Interviewer: The target is an HTH gntR-type domain-containing protein from Bacillota: MLAFDSFRMEEGVPIYLQIMRFVERSIAAGTARDQEELPSRRTLSAMLGVNPNTVQKAYRLLEEEGLMESRSGAKSVLTLDERKVRDVRTKLLEGEIAVLVAALKETGSSKEEALELVARLWDREGGEL

The starting nanobody, numbered sequentially like the target, is: QLQLVETGGGLVKPGGSLRLSCVVSGFKVEYSAMAWVRQAPGKELEWVSSILAAFGYTYYEDSVKGRFTISTDNAKNTLYLQMSSLKPEDTAVYYCARVGYLFFYFPFSIDHWGQGTQVTVSS

The two are predicted to dock like this:
């Protein structure tokens, strides 16, 4: 069963999106695997102190993305393959990069200048990321 | 100092239209990820729509697709939400928000938001 022990609630962000984000980050990191069971709506609601309908909305959206299926007995399981995991990783990264690129455009940076900076930071000696 | 000021809320009959405005100071909406979020009485905060105007990207929650349009006027530094075919379920306080980071087109974090504007859809 996917553990939510490290889930941390933030104010000012819709809770169902935070639940989705946690599950999708777990998929991308490889800590959530194919056929792994999600906590029941009721169990996760109790664990996080949130409305069961909030959990249901998050699970429905995960199911609509093809990352999860409902089984008999109200069980919810992840349905993953290599393509789905790669797509989740790409979408997570793309969202962060899009905001960064917008900020670079605000400073007047050219595409060429921005790419050169990325290349230098990537190759930075003693570089932490 | 950053300010986001929402206007344009009000009372409207089902099937009606409203246009919400958010005048922004302290940063450029063109180069920011912006969102509309809403909260109905006794309900949780709900994402409505996001825009990343520098790329021309817009995203909508499924229940508002085809009825709501998010846009910006970059010269006036203003964010808009054009709402049409309004339903009683759209009744909420609507907040303009600056998104800190996007995650799958959804707001990853919200680092500034306004005081909100009330929209009431009732017969």
């Amino acid at each position: 069963m996917l553990a939510f022990d490290s889930f941390r609630m933030e104010e000012g962000v819709p809770i169902y999106l935070q639940i989705m984000r946690f599950v999708e980050r777990s998929i991308a990191a490889g800590t959530a695997r194919d056929q792994e069971e999600l906590p029941s709506r009721r169990t996760l609601s109790a664990m996080l102190g949130v409305n069961p309908n909030t959990v249901q909305k998050a699970y429905r959206l995960l199911e609509e993305e093809g990352l999860m299926e409902s089984r008999s007995g109200a069980k919810s399981v992840l349905t993953l393959d290599e393509r789905k995991v790669r797509d989740v990783r790409t979408k997570l990264l793309e969202g962060e990069i899009a905001v960064l690129v917008a900020a670079l455009k605000e400073t007047g940076s050219s595409k060429e200048e921005a790419l050169e900076l990325v290349a230098r930071l990537w190759d930075r000696e003693g570089g932490e990321l | 100092q950053l300010q986001l000021v929402e206007t344009g809320g009000g009372l409207v009959k089902p099937g009606g239209s409203l246009r919400l405005s958010c005048v922004v100071s302290g940063f450029k909406v063109e180069y920011s990820a912006m969102a509309w979020v809403r909260q109905a009485p006794g309900k949780e905060l709900e994402w409505v729509s996001s825009i990343l105007a520098a790329f021309g990207y817009t995203y909508y929650e499924d229940s508002v697709k085809g009825r709501f349009t998010i846009s910006t006027d970059n010269a006036k530094n203003t964010l808009y939400l054009q709402m049409s075919s309004l339903k009683p379920e759209d009744t909420a306080v609507y907040y303009c928000a600056r998104v800190g980071y996007l995650f799958f087109y959804f707001p990853f974090s919200i680092d500034h938001w306004g005081q909100g504007t009330q929209v009431t859809v009732s017969s």

Designer: All structures and binding outcomes here are computed predictions, not measurements.

Interviewer: In the binder's CDR3, Phe103 rests against target Leu92. Does F103Y weaken or strengthen binding?

Designer: It strengthens predicted binding, so this mutant becomes the template for further edits. Tyrosine keeps target Leu92, adds Lys91 and hydrogen-bonds to Glu24. Its hydroxyl probably suits this polar edge of a greasy patch.

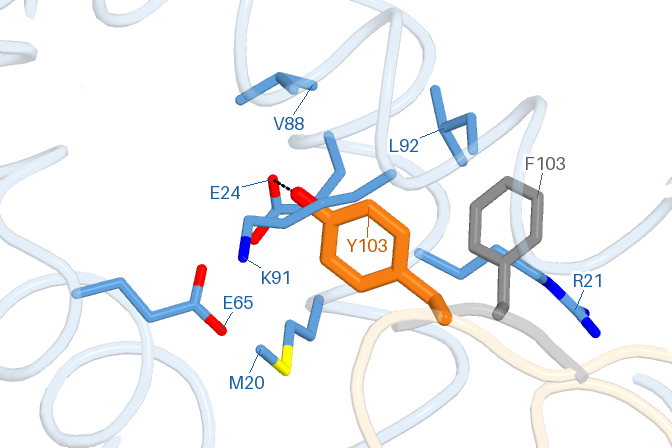
F103Y near target Glu24, Lys91 and Leu92, with the old side chain gray, the new one orange and target residues blue. Dashes in these pictures mark polar contacts in a single prediction; the description keeps to bonds found in a majority of the models.

Interviewer: Next door, Leu102 only grazes target Lys91 and Gly95. Is binding impaired by L102S?

Designer: Yes, severely in the prediction, so leucine stays. No reliable binding pose emerges. Such light contacts don't explain the loss, though the loop may need hydrophobic bulk here.

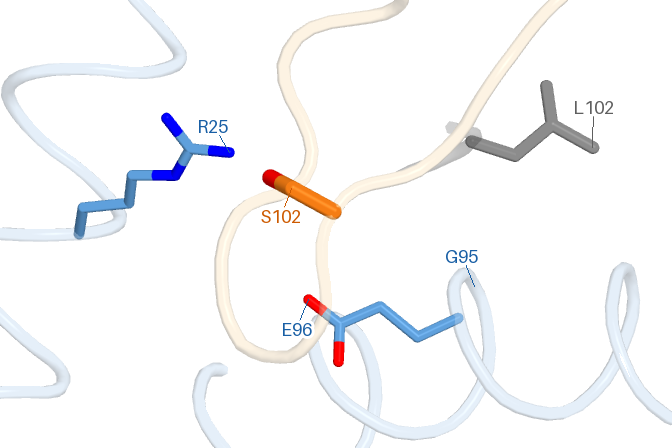
L102S overlaid on the template's pose, near target Arg25, Gly95 and Glu96.

Interviewer: In CDR2, Ala54 just reaches target Ala102 and Lys105. Does A54V disrupt association?

Designer: No, modelled association is promoted, and valine joins the template. It sits against target Ala102, plausibly filling space that alanine leaves open beside the helix, while binder Leu52 gains contact with target Ala98.

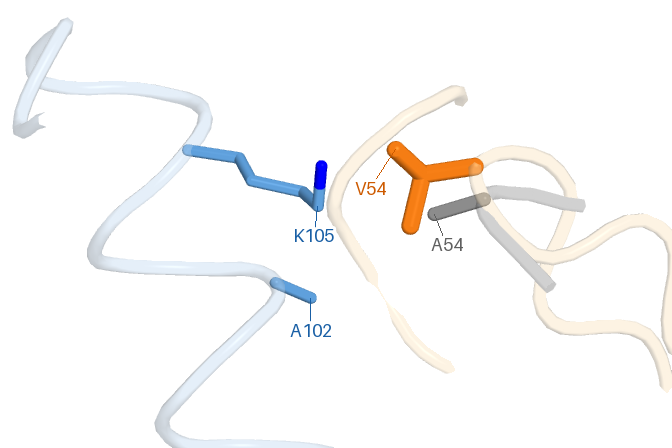
A54V beside target Ala102 and Lys105.

Interviewer: CDR1's Tyr31 lies against target Ala102, Lys105 and Glu106. Does Y31N weaken or strengthen binding?

Designer: It greatly weakens predicted binding, and the template stands. The mutant cannot be placed with confidence. Asparagine is probably too short and polar to replace the ring's broad surface.

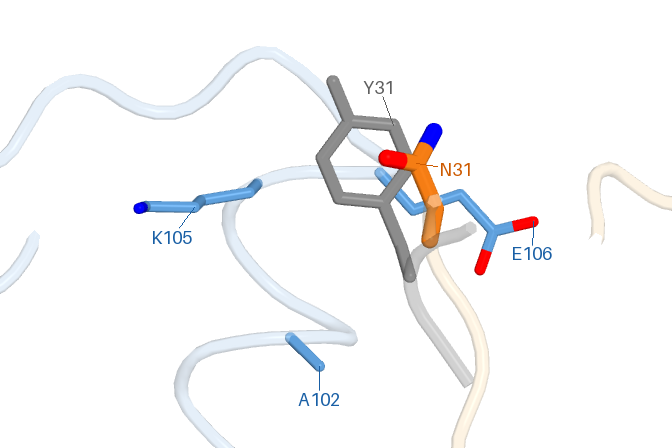
Y31N beside target Ala102, Lys105 and Glu106.

Interviewer: CDR3's Ser109 brushes target Val13 and Arg21. Is binding impaired by S109R?

Designer: Yes, it is predicted to suffer, so serine stays. Arginine only skims target Glu10 and Val13. Binder Pro107 loses target Leu17, and binder Phe108 loses both target Met20 and its backbone hydrogen bond to Arg21. The long side chain may displace the loop.

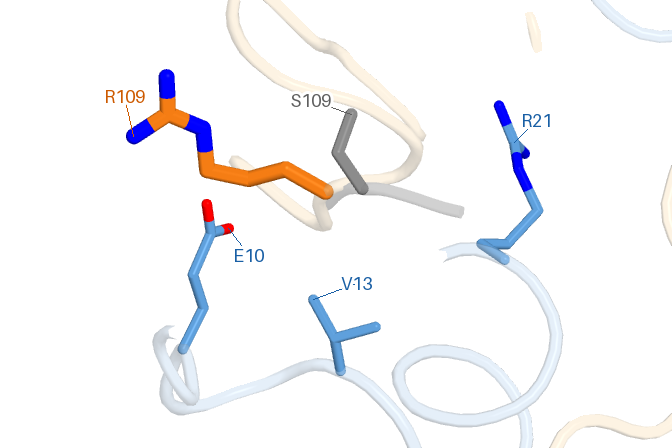
S109R near target Glu10, Val13 and Arg21.

Interviewer: Gly100, also in CDR3, scarcely meets target Val99. Does G100K disrupt association?

Designer: No, computed association is essentially unaffected, and the template keeps glycine. Lysine makes the same faint contact, suggesting that its chain finds room but no partner.

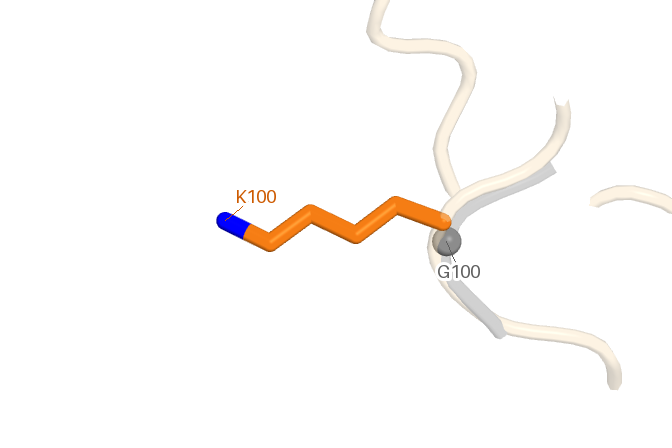
G100K, with no target residue close enough to draw.

Interviewer: CDR2's Phe55 covers target Ala98, Val101 and Lys105. Does F55I weaken or strengthen binding?

Designer: Neither; the prediction is steady, and phenylalanine stays. Isoleucine keeps target Ala98 and Lys105 but gives up Val101. Gains nearby may compensate, as binder Leu52 reaches target Ala102 and binder Val54 reaches target Lys105.

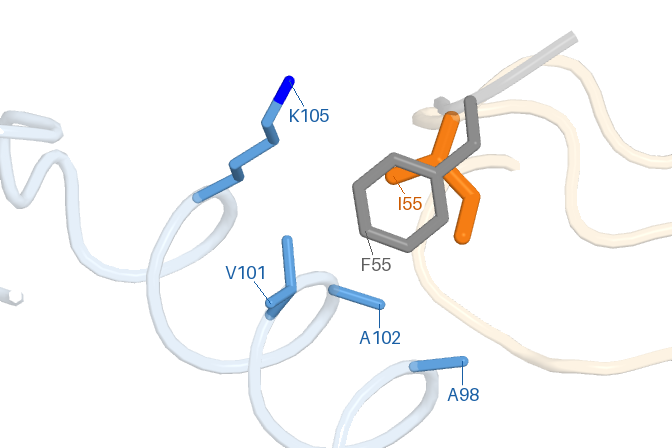
F55I beside target Ala98, Val101, Ala102 and Lys105.

Interviewer: In the same loop, Leu52 leans on target Ala98. Is binding impaired by L52K?

Designer: Yes, predicted binding falls sharply, and the edit is dropped. There is no dependable pose to inspect, but burying a charge against this nonpolar stretch of helix would likely be costly.

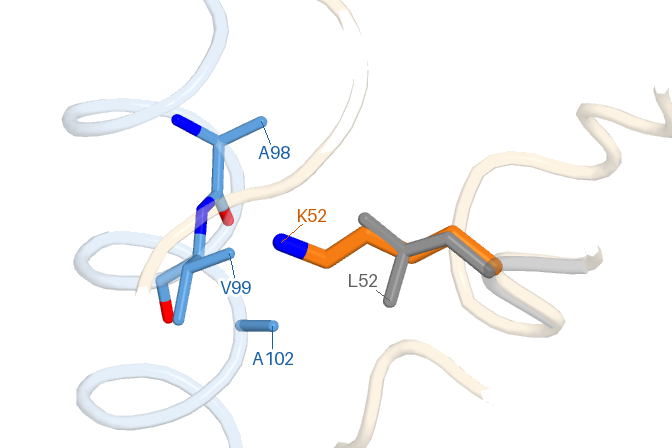
L52K overlaid on the template's pose, near target Ala98, Val99 and Ala102.

Interviewer: Back at binder Ser109, with its light touch on target Val13 and Arg21, does S109P disrupt association?

Designer: Yes, modelled association is disrupted, so serine remains. Proline grazes target Val13, and binder Phe108 again loses target Met20 and the hydrogen bond to Arg21. Two very different replacements share these losses, suggesting that serine helps the loop position its neighbor.

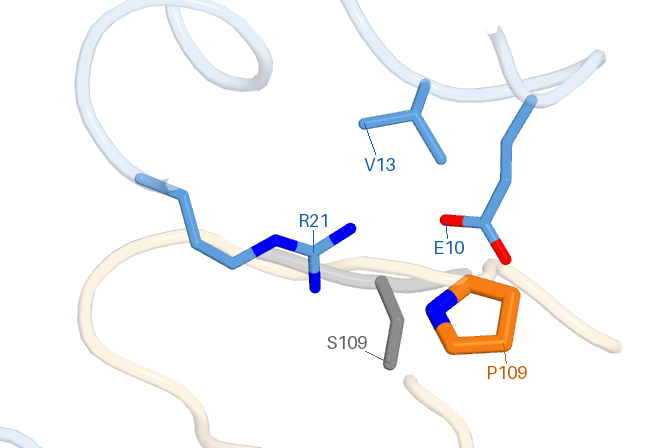
S109P near target Glu10, Val13 and Arg21.

Interviewer: Y31F removes the hydroxyl from the binder ring lying on target Ala102, Lys105 and Glu106. Is binding weaker or stronger?

Designer: Neither; it is expected to hold steady, and the template keeps tyrosine. Phenylalanine makes the same contacts. Taken with the asparagine mutant, this points to the ring as the useful part.

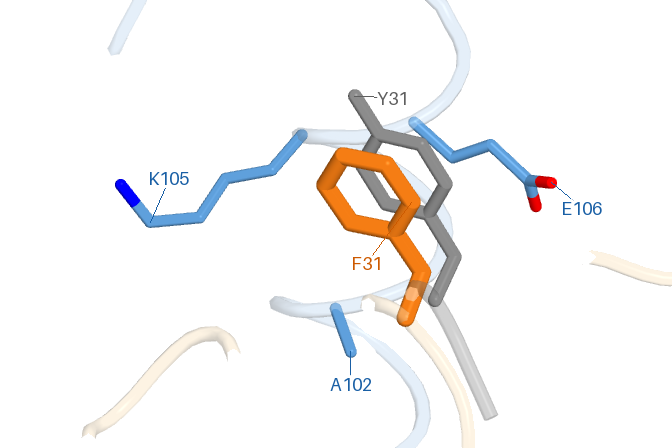
Y31F beside target Ala102, Lys105 and Glu106.

Interviewer: In the current template, Leu102 skims target Gly95 and Glu96. Is binding impaired by L102M?

Designer: No, predicted binding is preserved, though the edit isn't adopted. Methionine touches the same residues just as lightly. Since it is tolerated and serine is not, a sizable nonpolar side chain seems to matter, perhaps for shaping CDR3.

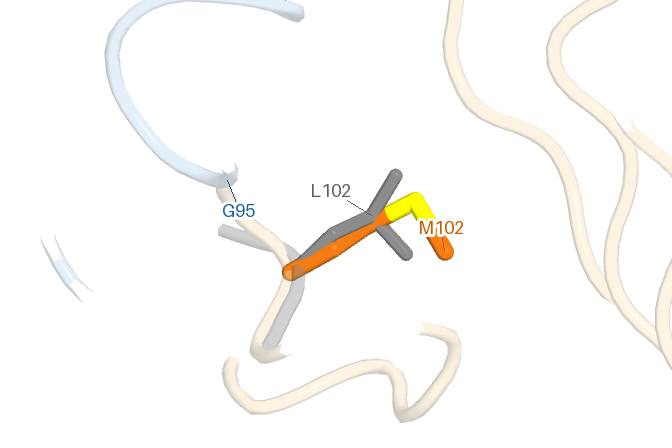
L102M near target Gly95.

Interviewer: CDR3's Phe108 presses on target Met20 and Arg21, and its backbone hydrogen-bonds to that arginine. Does F108V disrupt association?

Designer: Yes, computed association suffers, so phenylalanine stays. Valine loses those contacts and merely brushes target Glu10. The short, branched side chain probably cannot reach the helix and hold the backbone there.

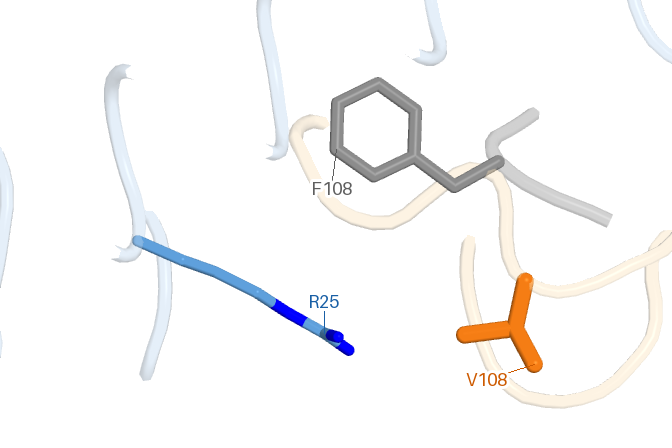
F108V near target Arg25, with the template overlaid on the mutant's pose.

Interviewer: Beside it, binder Pro107 sits on target Leu17. Does P107I weaken or strengthen binding?

Designer: Neither; predicted binding is about level, and proline stays. Isoleucine only grazes target Val13 and Leu17, but framework Trp47 now meets that leucine, possibly making up the difference.

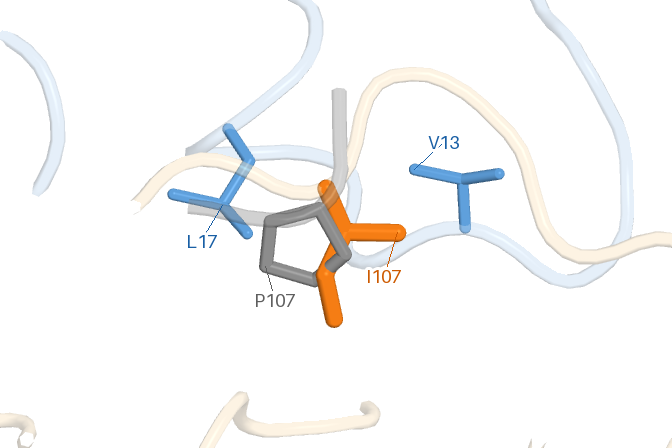
P107I near target Val13 and Leu17.

Interviewer: Binder Leu52 still rests on target Ala98. Is binding impaired by L52F?

Designer: Not at all; predicted binding is greatly enhanced, and this mutant becomes the template. The ring spans target Ala98 and Ala102, whose small side chains likely leave room for a broad hydrophobic face. Binder Phe55 also gains contact with target Ala102, while binder Tyr31 and Val54 give it up.

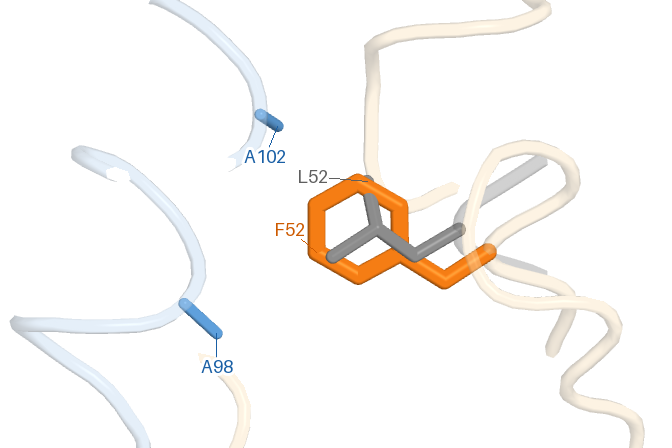
L52F beside target Ala98 and Ala102.

Interviewer: Binder Tyr103 now hydrogen-bonds to target Glu24 and Glu65 and lies against Lys91 and Leu92. Does Y103I disrupt association?

Designer: Yes, modelled association is badly disrupted, so tyrosine stays. Isoleucine retains only target Leu92. Like the original phenylalanine, it has no hydroxyl to offer the glutamates, and it also lacks the ring's reach, which together probably explain the drop.

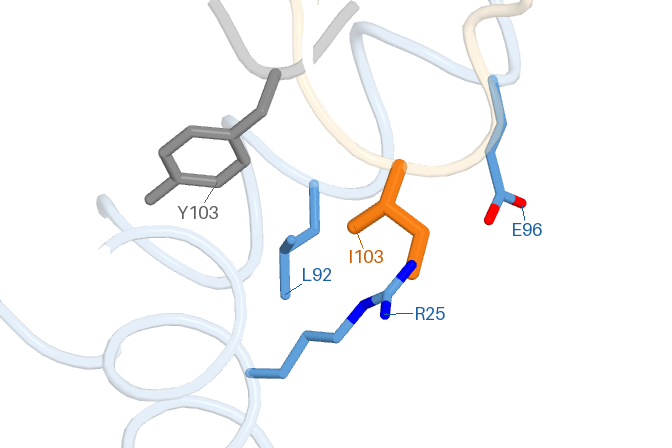
Y103I near target Arg25, Leu92 and Glu96, with the template overlaid on the mutant's pose.

Interviewer: Binder Phe52 bridges target Ala98 and Ala102. Does F52M weaken or strengthen binding?

Designer: It weakens predicted binding, and phenylalanine is kept. Like leucine, methionine holds only target Ala98, and binder Val54 returns to target Ala102. Hydrophobicity alone apparently cannot match a flat ring covering both alanines.

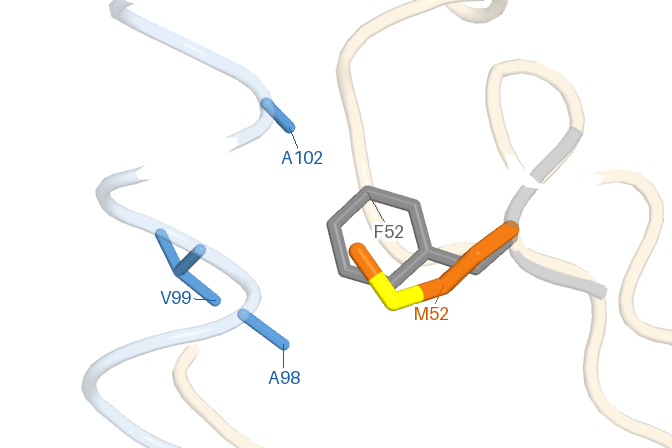
F52M near target Ala98, Val99 and Ala102.

Interviewer: Which design ranks highest overall?

Designer: F103Y+A54V+L52F, which has a confidently modelled interface and is predicted to bind far better than the start: QLQLVETGGGLVKPGGSLRLSCVVSGFKVEYSAMAWVRQAPGKELEWVSSIFAVFGYTYYEDSVKGRFTISTDNAKNTLYLQMSSLKPEDTAVYYCARVGYLYFYFPFSIDHWGQGTQVTVSS

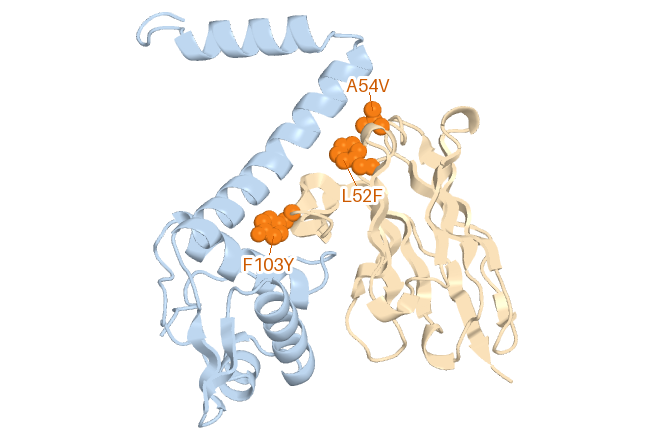
The final complex, with the target pale blue, the binder pale orange and the side chains changed by F103Y+A54V+L52F as orange spheres.

Interviewer: What does this target want from a binder?

Designer: The predictions favor aromatic rings against its helices. On the binder, that means Phe52 over target Ala98 and Ala102, tyrosine or phenylalanine at 31 along target Lys105 and Glu106, and Phe108 on target Met20 and Arg21. At binder position 103 they favor tyrosine, whose hydroxyl can reach target Glu24 and Glu65.

In supporting binder positions, they prefer valine to alanine at 54, leucine or methionine at 102, and serine at 109. Isoleucine at 55 or 107 and lysine at 100 make little difference. They argue against lysine at 52, small polar residues at 31 or 102, aliphatic replacements for the rings at 52, 103 and 108, and arginine or proline at 109.